The target is a 4'-phosphopantetheinyl transferase domain-containing protein from Halobacteria, a member of the enzyme family that loads carrier proteins with their phosphopantetheine arm.
Target sequence: MTMREEGTSDGDAGGNTADTVDSVTFTDAKPRTGLSSDSSPVVRHGIDLVSIERIASLLAEFGESFRDRAFTKSERAYCDRQGTPAQHYAARWAAKEAFCKTLDAASPAIPLDSVAVVRKRADPHLRLEPPATEAFGRMLARRNVSPETVELAVSLSHDKDAGYAIGSVTVFSIDSSLDE
The binder is a 75-residue minibinder, and it starts out like this.
Starting binder sequence: MIVEIKVKRKDGLLIYTIYMDGKEVSKQILKDYGVKMKDLANAIKDSVVKAFNGKAEVLKFEVKEDSLKLVFEVS

Backbone model:
Amino acid sequence: MTMREEGTSDGDAGGNTADTVDSVTFTDAKPRTGLSSDSSPVVRHGIDLVSIERIASLLAEFGESFRDRAFTKSERAYCDRQGTPAQHYAARWAAKEAFCKTLDAASPAIPLDSVAVVRKRADPHLRLEPPATEAFGRMLARRNVSPETVELAVSLSHDKDAGYAIGSVTVFSIDSSLDE
Amino acid sequence: MIVEIKVKRKDGLLIYTIYMDGKEVSKQILKDYGVKMKDLANAIKDSVVKAFNGKAEVLKFEVKEDSLKLVFEVS
């Protein structure tokens, strides 16, 4: 495996939030000037599937400690307002695990609360905080990818009756200097 | 560039494979939670199309009960 891209998917963006955060820009990642002739397109994928019942059990058993460990305050506020919070928590868990699966083998494990699902104009986006920003930025640097060329997209959904949630994350970069 | 994503359900598992210009670049095995392949295909397509920001065309969107195949052309 020369690239570590992983995860599985499903794309009913299940989250609804009043997020105003732009599409992910890696302002905390240290930019690298890719040599235009050396840069290659990068596609990395992560997908994850999660049992809604499993997440509901964790919520019931551990309450606030589970929420605090794995979710940001804004995520918890959104999920707890929903009529059935567990499926929304599960979808965010799956999305954030899907992001982790876009990291390579040299990347350290990151805490899930360093990755947040946020919404911009009804669309879900990922917001990275340290140490997720550092892990992601170092992976890009090892691959000679300029952070300003990177698109990071997420889809998340759930099916309460079937009992699963899906997260899918795509990382894509084409260095614009490749036009030379 | 051609990006192809296949998922196959077998023996309670999902085998998820990505090809880029015909070369396998990623393979992952996940537990199958009885996911509907259409739900999985839509999630994959949505994140891929969004990441390519208008530079991708969906060439194929095949969904069967136990498998899916998505093909994208990226300009």
């Amino acid at each position: 495996m020369t690239m570590r891209e992983e995860g599985t998917s499903d794309g009913d963006a299940g989250g609804n939030t009043a997020d105003t955060v732009d599409s992910v820009t890696f302002t905390d990642a240290k930019p690298r000037t890719g040599l235009s002739s050396d840069s290659s397109p990068v596609v990395r994928h992560g997908i994850d599937l999660v049992s809604i019942e499993r997440i509901a059990s964790l919520l019931a058993e551990f309450g606030e400690s589970f929420r605090d460990r794995a979710f940001t305050k804004s995520e918890r506020a959104y999920c707890d307002r929903q009529g059935t919070p567990a499926q929304h928590y599960a979808a965010r868990w799956a999305a954030k695990e899907a992001f982790c699966k876009t990291l390579d083998a040299a990347s350290p494990a990151i805490p899930l609360d360093s990755v947040a699902v946020v919404r911009k104009r009804a669309d879900p986006h990922l917001r990275l905080e340290p140490p997720a920003t550092e892990a992601f930025g170092r992976m890009l640097a090892r691959r000679n990818v300029s952070p300003e060329t990177v698109e990071l997209a997420v889809s998340l959904s759930h099916d309460k009756d079937a009992g699963y949630a899906i997260g899918s994350v795509t990382v894509f970069s084409i260095d614009s200097s490749l036009d030379e | 560039m051609i990006v192809e994503i296949k998922v196959k359900r077998k023996d309670g598992l999902l085998i998820y494979t990505i090809y880029m210009d015909g070369k396998e670049v990623s393979k992952q095995i996940l537990k199958d939670y009885g996911v509907k392949m259409k739900d999985l295909a839509n999630a994959i397509k949505d994140s891929v199309v969004k990441a390519f920001n208008g530079k991708a065309e969906v060439l194929k969107f095949e969904v069967k009960e136990d498998s899916l195949k998505l093909v994208f052309e990226v300009s």

No binding measurement stands behind this page: every structure and every effect on it is computed.

The site is mostly strands of the target. Val43, His45, Ile47, Leu49, Ile166 and Phe172 of the target give it an apolar character, while the target's Lys101, Asp123 and Asp159 add charge. The starting binder meets it with strands 1 to 3, the loop after strand 3, and helix 1. Its Tyr16 packs on the target's His45 and Ile47 and hydrogen-bonds to that histidine. In the loop, Tyr33 covers the target's Leu49, Val50 and Ser51, and Val35 sits against the target's Leu49, Tyr164 and Ile166. On the helix, Ser47 and Lys50 hydrogen-bond to the target, and Phe52 packs on the target's Val43 and Phe172. This binder is the first baseline.

A change is made to helix 1 of the binder: L40R, A41R and A51S together. The predicted outcome for binding is a large decline, and the baseline stays. In the baseline, Leu40 lightly touches the target's Ile166, Ala41 has no steady contact, and Ala51 packs on the target's Thr170. The variant's pose is too uncertain to read new contacts from. One likely problem is the charge that Arg40 brings close to an apolar isoleucine.

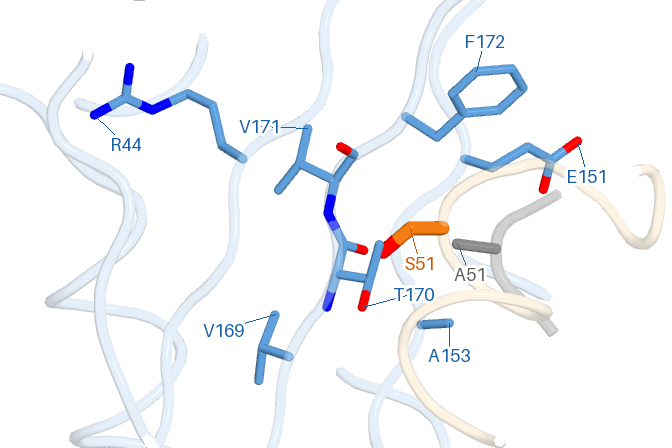
Close-up of A51S laid onto the earlier pose, with the old side chain gray, the new one orange and the target's residues blue, including Glu151, Ala153 and Thr170. These views use one predicted model apiece and draw its polar contacts as dashes; the description keeps to bonds found in a majority of the models.

The next variant pairs K27V, on strand 3, with L40H, on the helix. For the binder in complex with the target, this is modelled as an affinity-reducing change, so the baseline is kept. Lys27 has no steady contact to lose, and Leu40 has only its light touch on the target's Ile166. The new pose is again unreliable. Histidine is more polar than leucine, which probably suits that isoleucine less well.

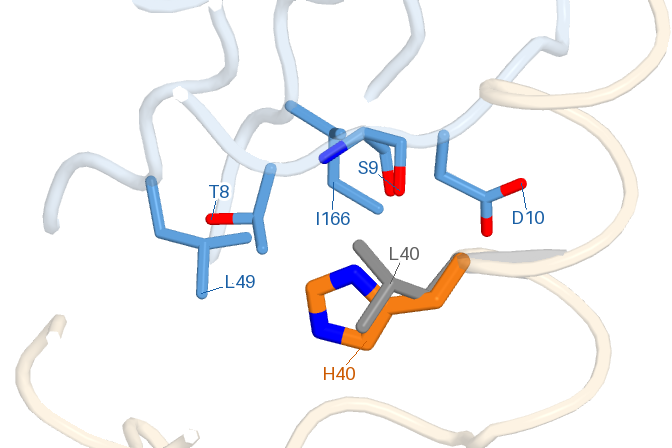
Close-up of L40H laid onto the earlier pose, with the target's Leu49 and Ile166 among the residues drawn.

L40H returns, this time with D46Y. Carrying both, the binder is predicted to be weaker than the baseline, which again stands. Asp46 lies on the same helix and just reaches the target's Ser155. Tyrosine there is bulkier and loses the negative charge, but without a dependable pose its effect can't be separated from that of His40.

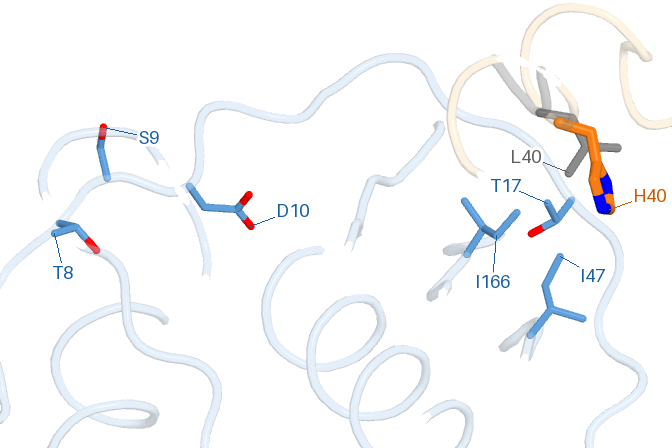
Close-up of L40H, with the target's Ile47 and Ile166 among the residues drawn.

Two more helix positions change in A43G plus K50F. What this pair does, basically, is reduce predicted binding by a wide margin; the baseline doesn't move. Ala43 makes slight contact with the target's Ser155, Ile166 and Ser168. Lys50 matters more on paper, because its side chain hydrogen-bonds to the backbone of the target's Val154. Phenylalanine can't make that bond, a plausible part of the loss, though the variant's own contacts are not confidently modelled.

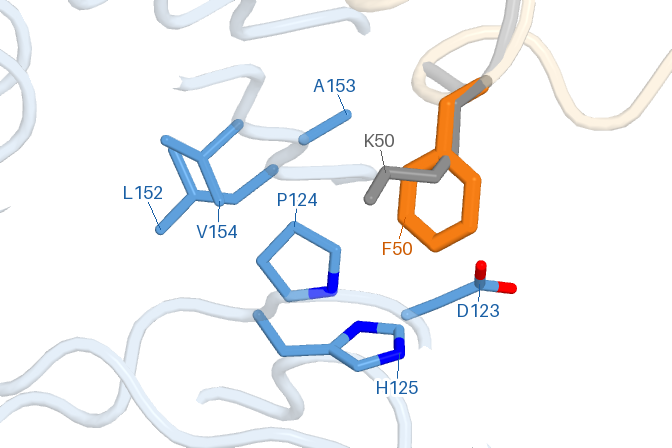
Close-up of K50F laid onto the earlier pose, with the target's Asp123, Ala153 and Val154 among the residues drawn.

The loop is next, with Y33M and V35A, joined by L40K on the helix. Predicted binding to the target under this set is impaired, and the baseline remains. Tyr33 and Val35 both pack on the target's Leu49, and Val35 also reaches Tyr164 and Ile166. Alanine offers less apolar surface than valine, and lysine puts a charge near the target's Ile166. Either could contribute, but no trustworthy pose shows which does.

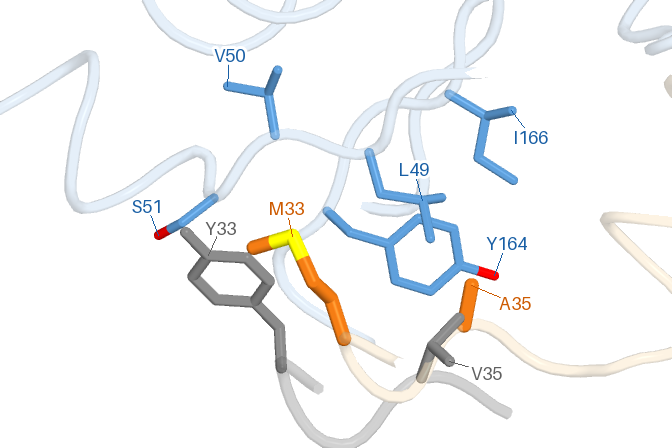
Close-up of Y33M and V35A, with the target's Leu49, Val50, Ser51, Tyr164 and Ile166.

V35Y comes together with D39K, at the start of the helix. The computed verdict is reduced binding, with no change of baseline. Asp39 is an odd case: it lies near the target's Asp159, a like charge, yet it hydrogen-bonds to the target's Tyr164. Lysine should ease the repulsion, so charge alone doesn't account for the result. Tyrosine may be too large for the place valine fills, but the pose is too unsure to confirm it.

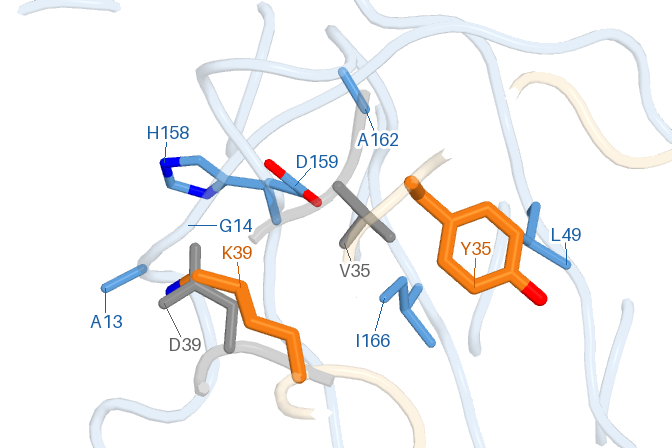
Close-up of V35Y and D39K, with the target's Leu49, Asp159 and Ile166 among the residues drawn.

A change is made at I29V, on strand 3, and A43T, on the helix. The predicted outcome for binding is a large improvement, and this variant becomes the baseline. Residue 29 has no steady contact before or after. Thr43 now packs on the target's Ser155 and Ile166, its backbone hydrogen-bonds to Ser155, and it gains a hydrogen bond to Ser157. The binder's Leu40 also settles more firmly on the target's Ile166. Threonine has both a methyl and a hydroxyl group, which probably suits this mix of serines and isoleucine. The contacts point to residue 43, though I29V is not tested apart from it.

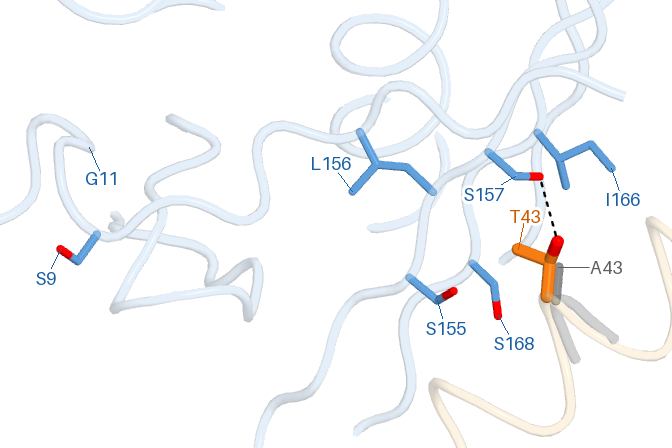
Close-up of A43T, with the target's Ser155, Ser157, Ile166 and Ser168 among the residues drawn.

On the new baseline, the next variant combines K36F, A51H and N53R. For the binder in complex with the target, the model calls this a strongly affinity-reducing change, and it is not carried forward. Lys36 forms a salt bridge with the target's Asp159; Phe36 loses it but keeps the backbone hydrogen bond to the target's Tyr164. His51 trades Thr170 for the target's Asp123, Ala153 and the backbone of Val154, while Arg53 finds nothing steady. The binder shifts, and its Phe52 leaves the target's Val43. New contacts at 51 don't make up for this; histidine's size, next to alanine's, is a possible cause of the shift.

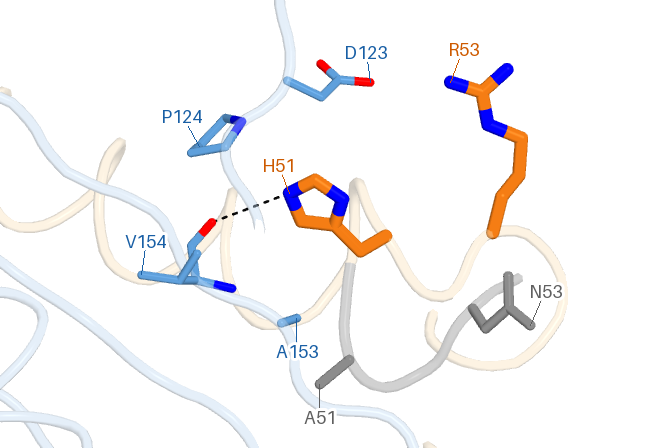
Close-up of A51H and N53R, with the old binder laid onto the new pose and the target's Asp123, Pro124, Ala153 and Val154 drawn.

Three side chains become valine at once: L30V, K50V and F52V. Carrying them, the binder is expected to be much weaker than the baseline, which stays in place. Leu30 gives up its packing on the target's Ile47. Lys50, which in this baseline pairs with the target's Asp123 as well as the backbone of Val154, is replaced by a residue that can do neither. Val52 no longer reaches the target's Val43 and Phe172. Lost charge pairing and lost apolar surface both fit the result, and the three substitutions can't be ranked.

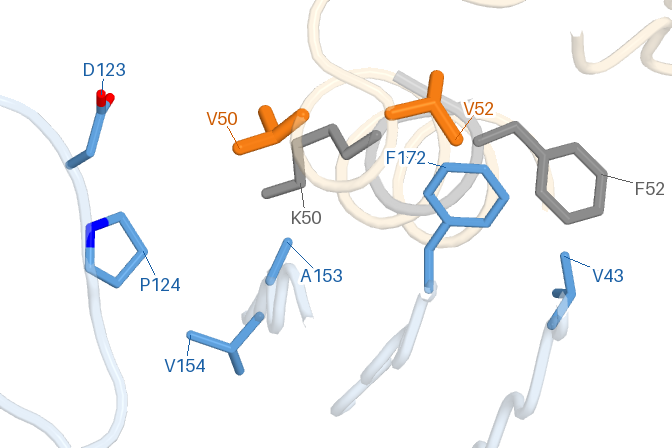
Close-up of K50V and F52V, with the target's Val43, Asp123, Val154 and Phe172 among the residues drawn.

M20V and Q28M alter strands 2 and 3. What they do, basically, is reduce predicted binding, so the baseline holds. Val20 keeps a light touch on the target's Val43 but loses Pro41, and Met28 still packs on the target's Lys101. The pose shifts, and the binder's Ser47 and Lys50 even pick up contacts. The contact picture doesn't really explain the loss.

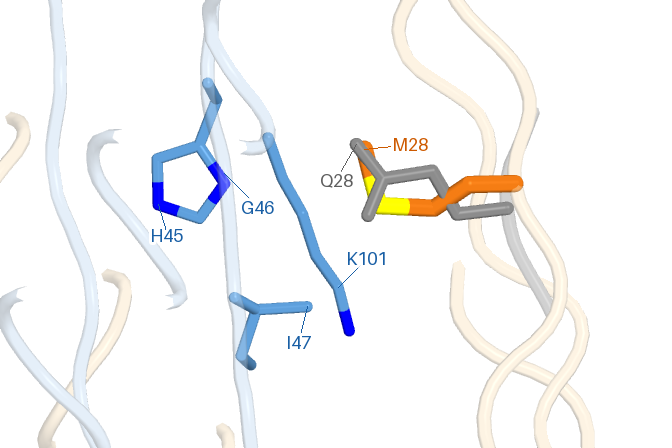
Close-up of Q28M, with the target's His45, Gly46, Ile47 and Lys101.

Strand 3 and the loop change together in Q28D, L30I and Y33Q. Predicted binding to the target under this set is badly impaired, and it is dropped. Gln28 packs on the target's Lys101, Leu30 on Ile47, and Tyr33 on Leu49, Val50 and Ser51. An aspartate near that lysine looks favorable by charge, so the outcome is not what simple electrostatics suggests. With no reliable pose, the cause stays open.

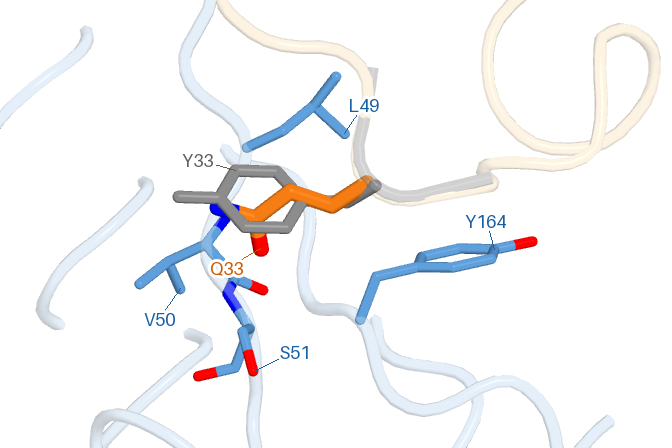
Close-up of Y33Q laid onto the earlier pose, with the target's Leu49, Val50, Ser51 and Tyr164.

Q28I is combined with T43A, which restores the original alanine at 43. The computed verdict is reduced binding, and the baseline keeps Gln28 and Thr43. Ile28 leaves the target's Lys101 for a faint touch on His45 and Gly46. Ala43 still packs on the target's Ile166, but its backbone bond moves to Ser168 and the hydrogen bond to Ser157 goes. Alanine has no hydroxyl group to offer the serines, which fits the decline, though Q28I may share in it.

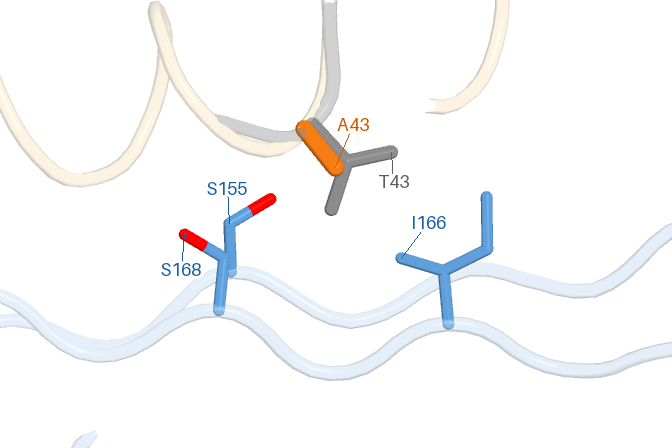
Close-up of T43A, with the old binder laid onto the new pose and the target's Ser155, Ile166 and Ser168 drawn.

A change is made to strand 2 and the loop: Y16H, I18L and Y33Q. The predicted outcome for binding is a large improvement, and all three enter the baseline. His16 keeps both the hydrogen bond to the target's His45 and the packing on His45 and Ile47. Leu18 spreads from His45 alone to the target's Val43, Arg44 and His45. Gln33 still covers Leu49, Val50 and Ser51. Elsewhere, the binder's Met1 reaches the target's Phe172 and its Leu30 reaches Leu49. The wider apolar contact probably helps, but no single substitution can claim the gain.

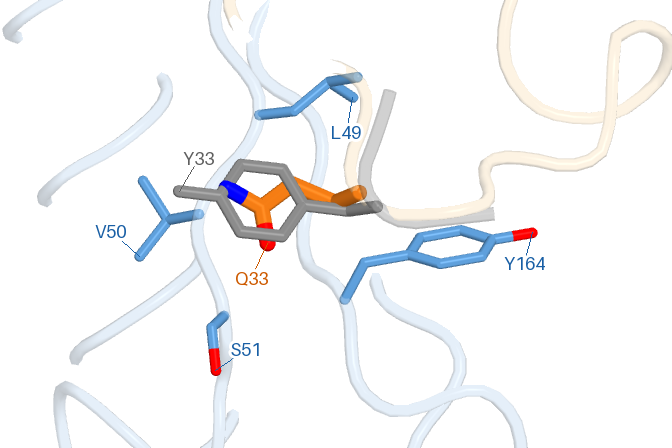
Close-up of Y33Q, with the target's Leu49, Val50, Ser51 and Tyr164.

V7K, on strand 1, goes with V35F, in the loop. For the binder in complex with the target, this is predicted to be a strongly affinity-reducing change, and the baseline is unchanged. Val35 loses the target's Leu49, Tyr164 and Ile166; Phe35 only brushes Val43. Lys7 merely grazes the target's Thr170, where Val7 lightly met Ile47. The whole binding pose is different. Phenylalanine's bulk may not fit where valine does, but V7K could equally be behind the move.

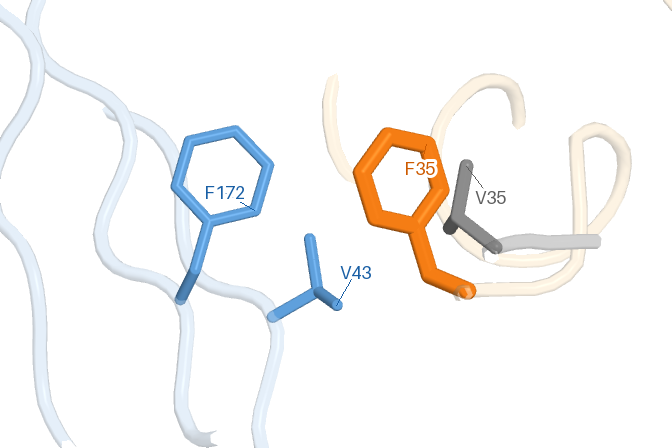
Close-up of V35F, with the old binder laid onto the new pose and the target's Val43 and Phe172 drawn.

K36F returns, now with F52M at the end of the helix. Carrying both, the binder is probably stronger than the baseline, by a plain margin, and the pair is adopted. Phe36 again gives up the salt bridge with the target's Asp159 and keeps the backbone hydrogen bond to Tyr164. Met52 packs on the target's Val43 and Phe172 just as Phe52 does. Nothing in these contacts accounts for the gain.

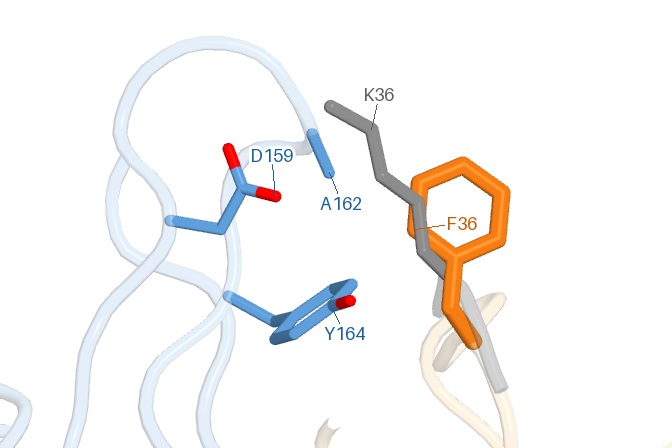
Close-up of K36F, with the target's Asp159, Ala162 and Tyr164.

This last variant is the overall best, predicted to be far better than the starting binder. It carries Y16H, I18L, I29V, Y33Q, K36F, A43T and F52M.
Final binder sequence: MIVEIKVKRKDGLLIHTLYMDGKEVSKQVLKDQGVFMKDLANTIKDSVVKAMNGKAEVLKFEVKEDSLKLVFEVS

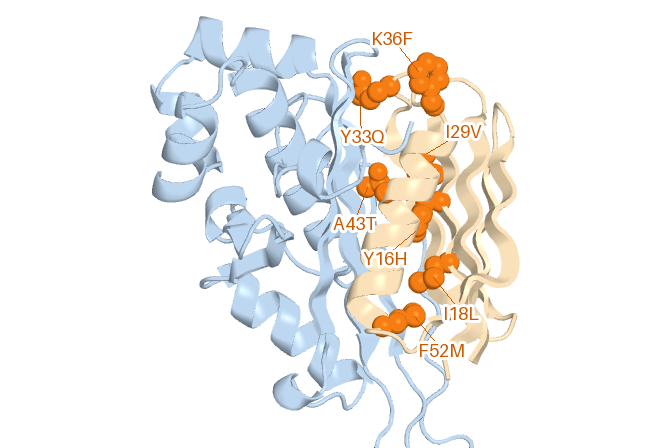
The whole final complex, with the target pale blue, the binder pale orange and the side chains that differ from the start shown as orange spheres.

Taken together, the predictions favor an apolar binder surface with a few well-placed polar groups. On the strands, that means leucine at 18 and 30, against the target's Val43 to Leu49, with His16 bonding to His45. Valine at 35 suits the pocket of Leu49, Tyr164 and Ile166: alanine, tyrosine and phenylalanine all come with losses, though never alone. Leucine at 40 belongs beside the target's Ile166, and every set that puts arginine, lysine or histidine there declines.

On the helix, threonine at 43 has the most consistent support, since predicted binding rises when it arrives and falls when it leaves, each time with a partner change. Lysine at 50 is worth keeping for the target's Asp123 and the backbone nearby; the sets with phenylalanine or valine there do much worse. Position 52 wants a long or broad apolar side chain, and methionine serves where valine loses contact. Small, apolar alanine looks safest at 51.

Some positions call for caution. Glutamine at 28 outlasts methionine, aspartate and isoleucine, but always in mixed company. Y33Q and K36F each appear in one set that fails and one that succeeds, so their value seems to depend on what accompanies them. The salt bridge from residue 36 to the target's Asp159 also appears dispensable, a reminder that a visible contact is not always one the prediction rewards.